# Nanobody substitutions against adenosylcobinamide kinase

The target is adenosylcobinamide kinase from Eubacteriales.

Target sequence: MIFITGGQAQGKTEFAYSFFQDKDIAAADGRCSGYGEALEAELILHLECYVLRLMQEGTDPAVFAGELIEKNGGAVVVADEIGCGIVPADAFAREYREKDGRVCQKIAAFSDEVYRVVCGLGSRIK

Starting nanobody, numbered sequentially along the chain: QVQLVESGGGSVQPGESLRLSCQASGRDSSLVRMAWYRQAPGKQRELVARIGSLGSTKYGDSAWGRFTISRDNTRNTVYLQMTSLNVEDTAVYYCNGRTWPRSLEELAQNYWGRGTQVTVSS

Predicted complex (target, then binder):
């Protein structure tokens, strides 16, 4: 697994494409795609959105992270960093930040390589 | 390296059926997805169907409702069941398989078979 993280709008998706020889990529987008699509996808976008949707449904996002590792351990996974800046006052937002952080730690620990993208530049951090 | 070998092509009459097979072999022949493409004379290669590792499918416009892709992971084989064939289906059919990326130095790789001819004529 290759995990790509970074701030919103830093060019993470374009950096993720550099792992593929063409643009005919089976992608799953956490903003709109089903969870089952992520289990077969070559590229998973917006992992943080899958975490949010699972929390809203009352499901443990760590279970989904375990399924990704088991069933789709070769995927390229992209997530926005959501844990930066001022600590949210809202209890749900704090829980989201915590659960997303735990999911990202689990994915990063499994991944062979981890990148952080800043201003379109990917730096390998694992 | 992965090798892909197609079989099952041939000549048939309109309305008849064919089943194409593609067997993957070699080191690391576990593929993230497999697909059938086709190329008619003077035309660009087009997607016919693809199948993911868990069995999800996507069909090209030309295959709508007539073709079925399936996969046997225990035999490392993908099939294309073609029914209600017509003259426009005459093409070379290519098997395709894709690997996972490993790094920036080891990108996702595409493997192609040599192709099998399908001819539909009265």
């Amino acid at each position: 697994m290759i995990f790509i993280t970074g701030g919103q709008a830093q060019g993470k998706t374009e950096f993720a494409y550099s792992f593929f020889q063409d643009k005919d990529i089976a992608a799953a987008d956490g903003r709109c795609s089903g969870y089952g699509e992520a289990l077969e996808a070559e590229l998973i976008l917006h992992l943080e959105c899958y975490v949010l949707r699972l929390m809203q449904e009352g499901t443990d996002p760590a279970v989904f992270a375990g399924e990704l590792i088991e069933k789709n351990g070769g995927a390229v996974v992209v997530a926005d960093e959501i844990g930066c800046g001022i600590v949210p006052a809202d209890a749900f937002a704090r829980e989201y930040r915590e659960k997303d952080g735990r999911v990202c730690q689990k994915i990063a620990a499994f991944s062979d390589e981890v990148y952080r993208v800043v201003c379109g530049l990917g730096s390998r951090i694992k | 390296q992965v090798q892909l070998v197609e079989s099952g092509g041939g000549s048939v009459q309109p309305g008849e059926s064919l089943r194409l097979s593609c067997q993957a072999s070699g080191r690391d022949s576990s593929l993230v997805r497999m697909a059938w493409y086709r190329q008619a004379p003077g035309k660009q290669r087009e997607l016919v169907a693809r199948i993911g590792s868990l069995g999800s499918t996507k069909y090209g416009d030309s295959a709508w409702g007539r073709f079925t892709i399936s996969r046997d992971n225990t035999r490392n084989t993908v099939y294309l069941q073609m029914t209600s064939l017509n003259v426009e289906d005459t093409a070379v059919y290519y098997c395709n398989g894709r690997t996972w990326p490993r790094s920036l130095e080891e990108l996702a790789q595409n493997y192609w078979g040599r192709g099998t001819q399908v001819t539909v004529s009265s």

All structures and binding effects here come from computation, not measurement.

## Leucine 54 to aspartate, proline 101 to valine, leucine 107 to alanine

The binder's Leu54, in CDR2, rests against target Leu39 and Glu40. In CDR3, Pro101 meets target Ile2, Phe19 and Phe20, and Leu107 meets Phe19. How does a design replacing all three fare?

Result: It is far less likely to bind, by the model, and the starting design remains the current lead. No reliable pose emerges. An aspartate beside target Glu40 and less hydrophobic cover for Phe19 are both plausible costs.

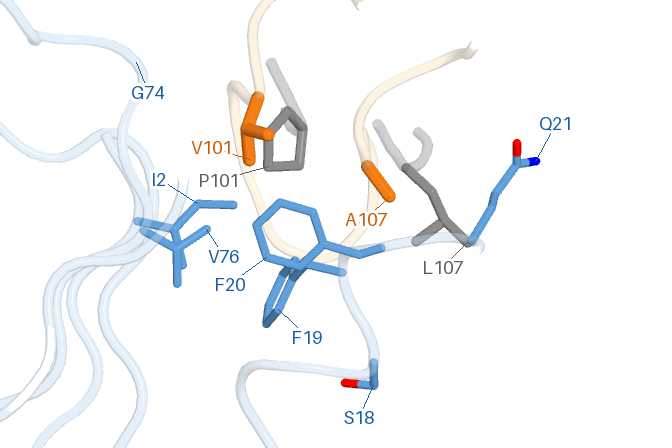
Proline 101 to valine and leucine 107 to alanine, overlaid on the earlier pose near target Phe19 and Phe20, with old side chains gray, new ones orange and target residues blue. In every panel, a dashed line is a polar contact in that particular model; a bond that most other predictions lack is treated as absent in the text.

## Serine 103 to glycine, leucine 107 to lysine

In CDR3, Ser103 only grazes target Ile2, Phe19 and Glu113, while Leu107 lies against Phe19. What do glycine and lysine do here?

Result: The predicted effect is positive, and this design becomes the current lead. Gly103 stays peripheral. Lys107 lies along target Ser18 through Gln21 and hydrogen-bonds to the Ser18 backbone, while the binder's Ala108 gains a backbone bond with Gln21. Lysine may suit this helix end because its long stem packs while its tip bonds.

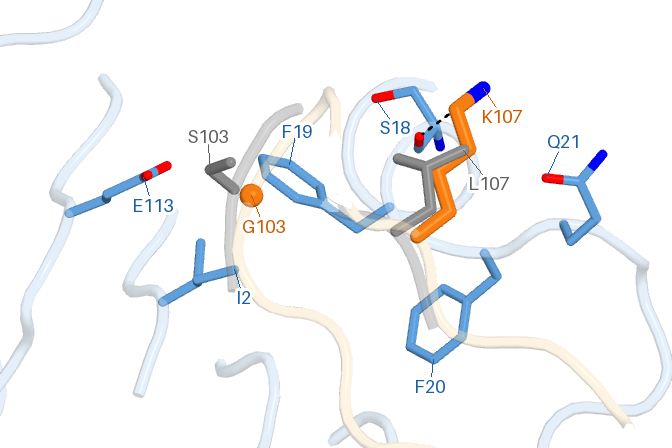
Leucine 107 to lysine and serine 103 to glycine, with target Ser18, Phe19 and Gln21.

## Serine 53 to lysine, glycine 103 to arginine

The backbone of Ser53, in CDR2, hydrogen-bonds to target Glu40, and Gly103 has little contact. Does adding two positive charges help?

Result: The predicted loss is large, so the current lead stands. Lys53 adds bonds to target Asn72 and the Lys71 backbone, but Arg103 gains nothing, and the binder's Lys107, Ala108 and Gln109 lose contacts with target Gln21. Arginine may be unsettling CDR3.

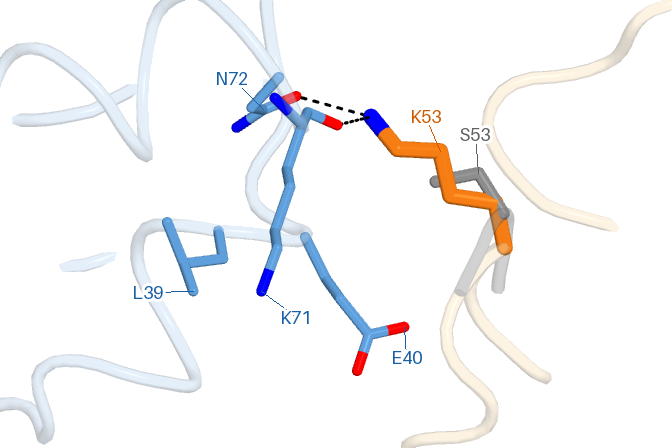
Serine 53 to lysine, with target Glu40, Lys71 and Asn72.

## Proline 101 to serine, leucine 104 to asparagine, asparagine 110 to glycine

Within CDR3, Pro101 touches target Phe19, Phe20 and Val76, Leu104 nestles against Ser18, Phe19 and Tyr115, and Asn110 hydrogen-bonds to Asp22. How do these substitutions affect binding?

Result: The design is a much poorer predicted binder and is set aside. The model cannot place it with confidence, probably because it gives up both hydrophobic cover and a polar bond.

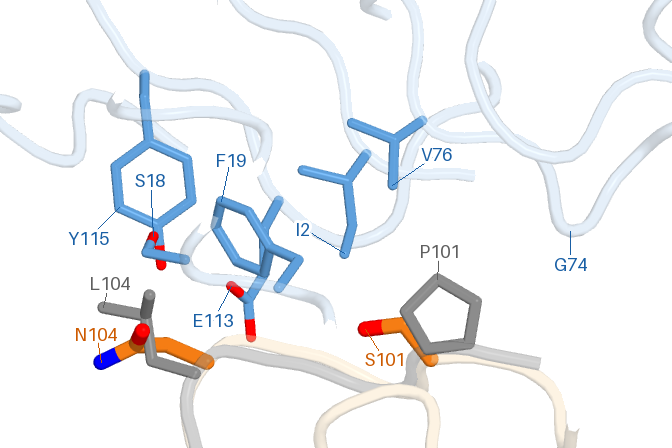
Proline 101 to serine and leucine 104 to asparagine, near target Phe19, Val76 and Tyr115.

## Serine 53 to alanine, serine 56 to histidine

Both CDR2 serines bond to target Glu40 through their backbones, and Ser56 also uses its hydroxyl. What happens when they are exchanged?

Result: The predicted effect is strongly negative, and neither substitution is kept. Ala53 has no lasting contact, and His56 merely leans on Glu40. The loop apparently loses hydrogen bonds that this carboxylate needs.

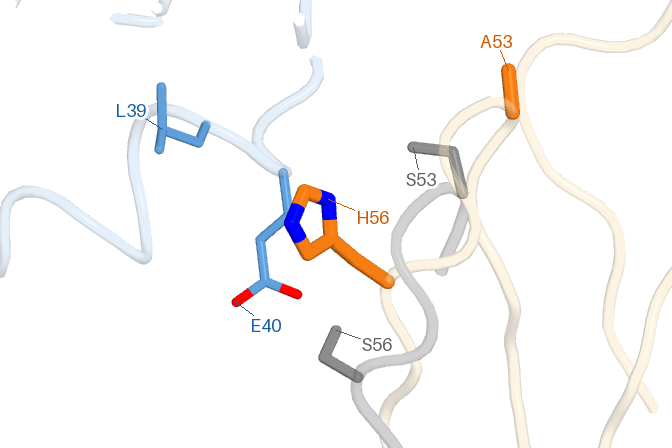
Serine 56 to histidine and serine 53 to alanine, beside target Leu39 and Glu40.

## Arginine 33 to glycine, leucine 54 to valine, leucine 104 to lysine

Arg33, in CDR1, forms salt bridges with target Asp24 and Glu42. Leu54 touches target Leu39, Glu40 and Lys71, and Leu104 sits by Phe19 and Tyr115. What follows from changing all three CDRs?

Result: A large predicted loss leaves the current lead in place. There is no dependable pose to inspect, but removing the salt bridges and placing a charge against aromatic rings could each hurt.

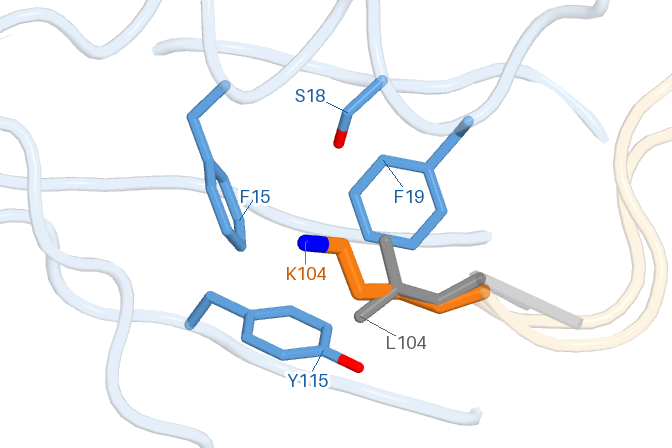
Leucine 104 to lysine, with target Phe15, Ser18, Phe19 and Tyr115.

## Arginine 33 to lysine, serine 53 to asparagine

Arg33 bridges target Asp24 and Glu42, and the Ser53 backbone bonds to Glu40. How do chemically similar replacements fare?

Result: By the model, this design is much less likely to bind, and it is dropped. Asn53 keeps the backbone bond, but Lys33 hardly reaches either acid. The missing salt bridges are a likely cost in this setting.

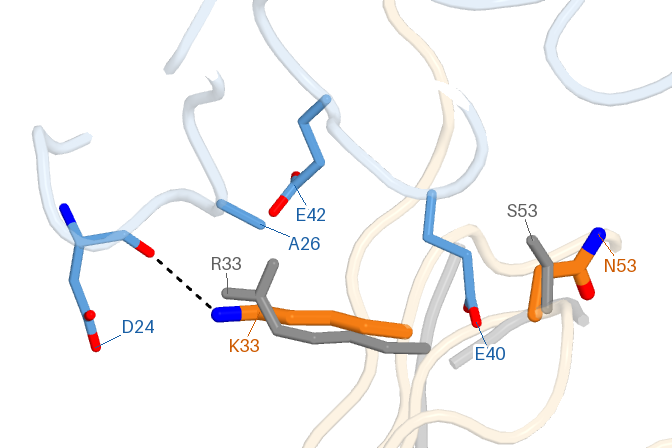
Arginine 33 to lysine and serine 53 to asparagine, with target Asp24, Glu40 and Glu42.

## Glycine 52 to leucine, serine 53 to lysine, tryptophan 100 to isoleucine

In CDR2, Gly52 skims target Glu40 and the Ser53 backbone bonds to it. Trp100, in CDR3, lies on target Gly74. What does this redistribution of bulk do?

Result: The design is a better predicted binder and takes over as the current lead. Leu52 fits against target Ala26 and Glu40, Lys53 makes little contact, and Ile100 still covers Gly74. Leucine may fill space that glycine leaves empty, though no design tests it alone.

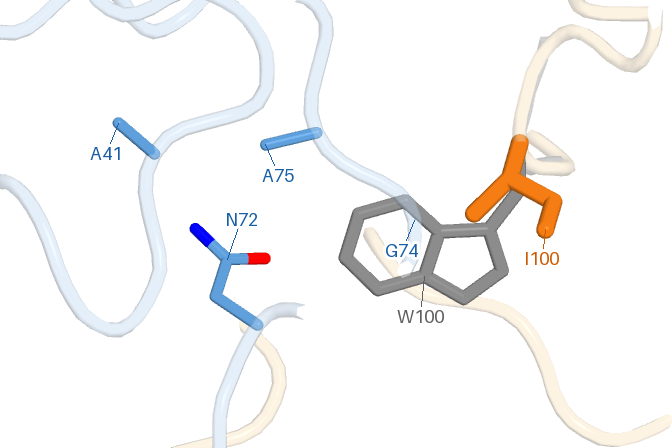
Tryptophan 100 to isoleucine, near target Asn72, Gly74 and Ala75.

## Arginine 50 to methionine, leucine 104 to valine

Arg50, in CDR2, now only brushes target Ala26, while Leu104 contacts Ser18, Phe19 and Tyr115. Do methionine and a shorter branched residue suit these sites?

Result: The predicted effect is negative, so the current lead is unchanged. Val104 trades its packing for a backbone bond to target Glu113. Met50 settles against target Asp24, which loses its salt bridge with the binder's Arg33. Valine is probably too short for the aromatic patch.

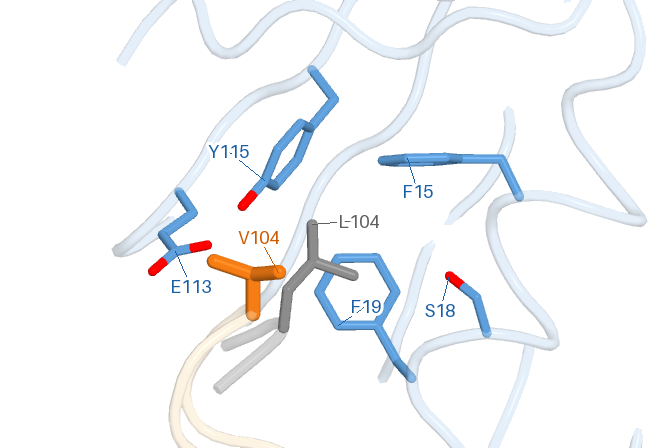
Leucine 104 to valine, with target Phe19, Glu113 and Tyr115.

## Valine 32 to leucine, isoleucine 100 to leucine, proline 101 to glutamate

Val32, in CDR1, scarcely meets target Glu42. Ile100 covers target Gly74, and Pro101 sits among Ile2, Phe19, Phe20 and Val76. What do two leucines and an acid bring?

Result: They bring a large predicted loss and are not carried forward. Both leucines touch target Gly74, and Leu100 also reaches Phe20 and Ala75. However, Glu101 finds no stable partner and the binder's Leu104 loses its packing, suggesting that this hydrophobic patch rejects the charge.

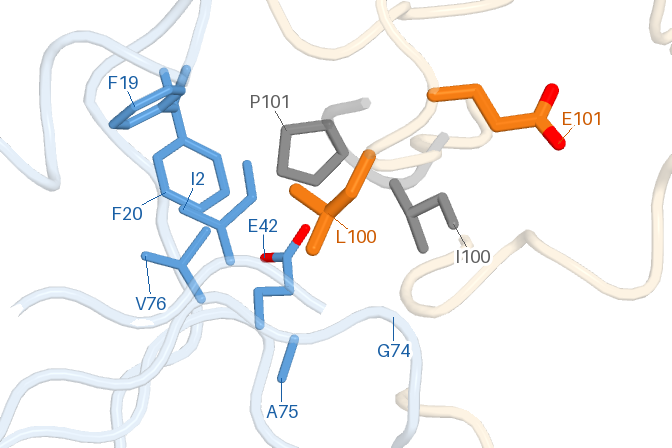
Isoleucine 100 to leucine and proline 101 to glutamate, with target Phe19, Phe20 and Gly74.

## Valine 32 to serine, arginine 33 to lysine

Val32 has only marginal contact with target Glu42, while Arg33 rests on Glu42 and forms a salt bridge with Asp24. How does this CDR1 pair perform?

Result: A predicted gain makes this design the current lead. Ser32 hydrogen-bonds to Glu42, and Lys33 bridges both acids and bonds to the Asp24 backbone. The binder's Lys53 also engages target Glu40 and Asn72. Lys33 hardly reached these acids in an earlier design, so its value seems to depend on its surroundings, perhaps on Ser32.

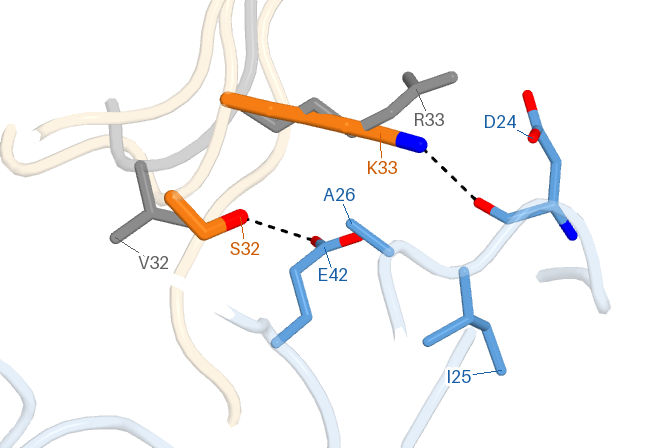
Arginine 33 to lysine and valine 32 to serine, with target Asp24 and Glu42.

## Leucine 54 to serine, serine 56 to aspartate

Leu54 lies against target Leu39 and Glu40, and the backbones of both Leu54 and Ser56 bond to Glu40. What does a more polar CDR2 do?

Result: The model makes binding far less likely, and the current lead holds. Both backbone bonds and the Leu39 contact disappear, and the binder's Lys33 lets go of target Glu42. Asp56 sits close to Glu40, so repulsion probably contributes.

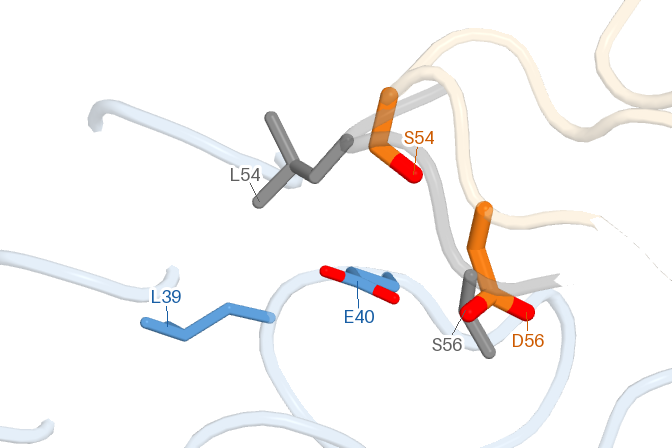
Leucine 54 to serine and serine 56 to aspartate, beside target Leu39 and Glu40.

## Serine 56 to tyrosine, leucine 104 to arginine

The Ser56 backbone bonds to target Glu40, and Leu104 touches Ser18, Phe19 and Tyr115. How do larger side chains fare?

Result: This much poorer predicted binder is discarded. Arg104 reaches target Phe15 and Phe19 and bonds to Ser18, but leaves Tyr115. Tyr56 touches Glu40 without the backbone bond, and CDR1 loosens its hold on target Asp24 and Glu42. The extra bulk may shift the binder.

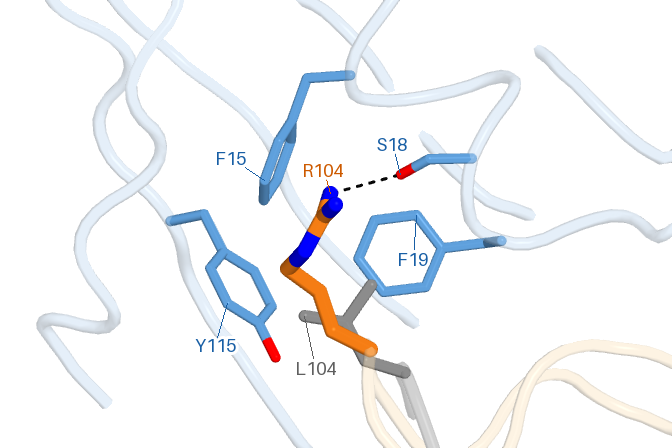
Leucine 104 to arginine, with target Phe15, Ser18, Phe19 and Tyr115.

## Lysine 53 to tyrosine, proline 101 to isoleucine

Lys53 lies along target Glu40 and hydrogen-bonds to Asn72, while Pro101 contacts Ile2 and Phe19. Can an aromatic and a branched residue take their places?

Result: The predicted effect is sharply negative, and the current lead stays. With no trustworthy pose, the cause is uncertain. Losing a positive charge near target Glu40 or proline's restraint on CDR3 could matter.

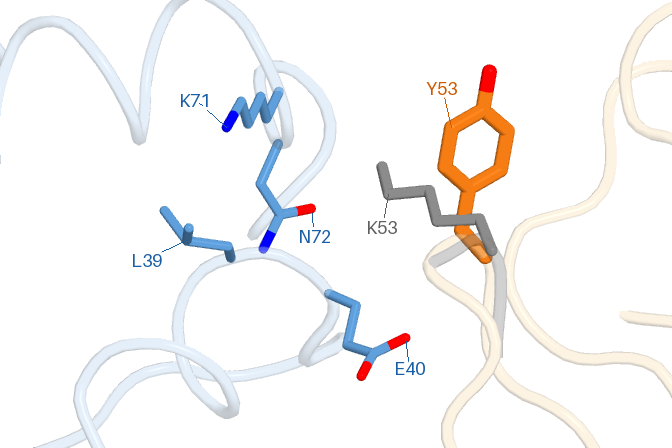
Lysine 53 to tyrosine, overlaid on the earlier pose near target Glu40, Lys71 and Asn72.

## Glycine 103 to serine, lysine 107 to arginine

Gly103 sits at the interface's edge, and Lys107 runs along target Ser18, Phe19 and Phe20, bonding to the Ser18 backbone. What do serine and arginine change?

Result: Predicted binding is about the same, and the current lead is retained. Ser103 stays peripheral, and Arg107 keeps only the Phe19 contact. The contacts do not explain the tie, but lysine's bond to Ser18 appears dispensable.

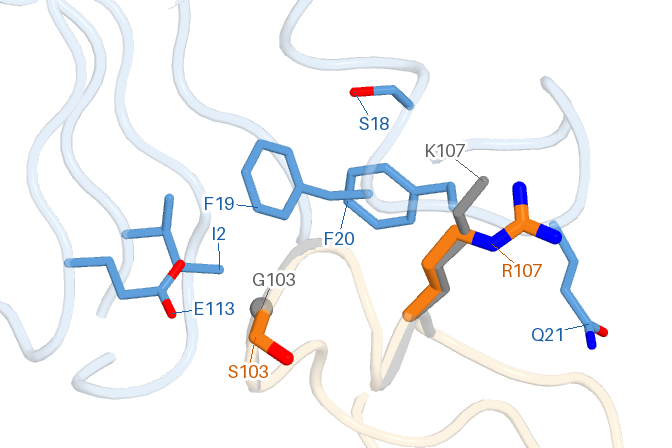
Lysine 107 to arginine and glycine 103 to serine, with target Ser18, Phe19 and Phe20.

## Arginine 102 to tyrosine, lysine 107 to phenylalanine

Arg102, in CDR3, lightly brushes target Ile2 and Glu113, while Lys107 spans Ser18 through Phe20. How does an aromatic pair compare?

Result: It gives a large predicted loss and is not adopted. Tyr102 makes no persistent contact, and Phe107 touches target Phe19 and Gln21 without bonding to Ser18. Removing two positive charges may weaken attraction to this acidic surface.

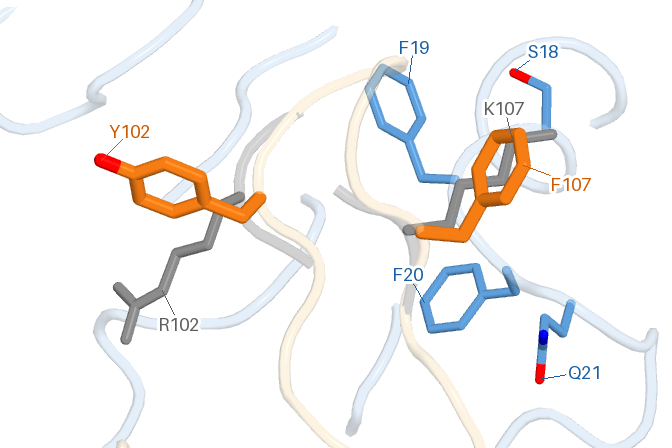
Lysine 107 to phenylalanine and arginine 102 to tyrosine, with target Ser18, Phe19 and Gln21.

## Proline 101 to isoleucine, arginine 102 to histidine, glycine 103 to asparagine

Pro101 meets target Ile2 and Phe19, while Arg102 and Gly103 hover near Ile2 and Glu113. What comes of rewriting this stretch of CDR3?

Result: The design is far less likely to bind, by the model, and the current lead remains. Ile101 touches target Phe19 and Phe20, while His102 and Asn103 make only faint contact. The binder's Ile100 leaves target Gly74, and Ala108 and Asn110 lose bonds to Gln21, suggesting a change in loop shape.

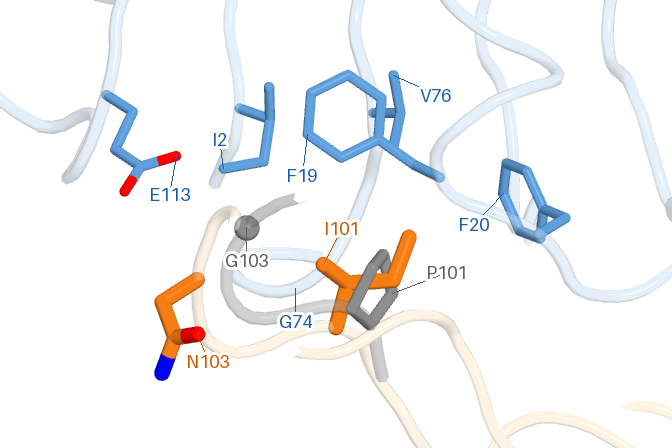
Proline 101 to isoleucine and glycine 103 to asparagine, with target Phe19, Phe20 and Glu113.

## What does this target want from a binder?

The best design carries Ser32, Lys33, Leu52, Lys53, Ile100, Gly103 and Lys107. It is a far better predicted binder than the start, with a confidently modelled interface.

Final sequence: QVQLVESGGGSVQPGESLRLSCQASGRDSSLSKMAWYRQAPGKQRELVARILKLGSTKYGDSAWGRFTISRDNTRNTVYLQMTSLNVEDTAVYYCNGRTIPRGLEEKAQNYWGRGTQVTVSS

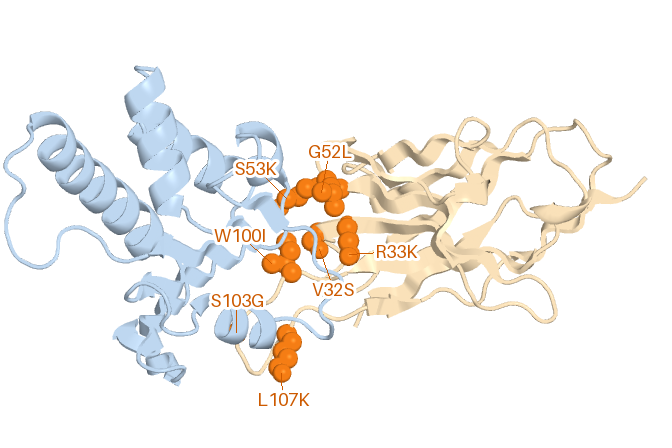
The whole final complex, with the target pale blue, the binder pale orange and side chains that differ from the start as orange spheres.

Substitutions always come in groups here, so preferences at single positions are inferences.

At the target's Asp22, Asp24 and Glu42, the predictions favor positive charges and hydrogen-bond donors, supplied by the binder's Ser32, Lys33, Arg98 and Asn110. Around target Glu40, they favor a CDR2 whose backbone bonds from positions 54 to 56, with a small serine at 56. Leu52 and Leu54 add packing, and Lys53 reaches target Asn72.

At the hydrophobic patch around target Phe19, the predictions favor keeping the binder's Pro101 and Leu104, since every design replacing either loses ground. They also favor a small residue at 103, lysine or arginine at 107, and the backbone bonds from Ala108 to target Phe19 and Gln21.

They weigh against acids or bulky rings at position 56, charged or polar residues at 101 and 104, and stripping positive charge from the loops.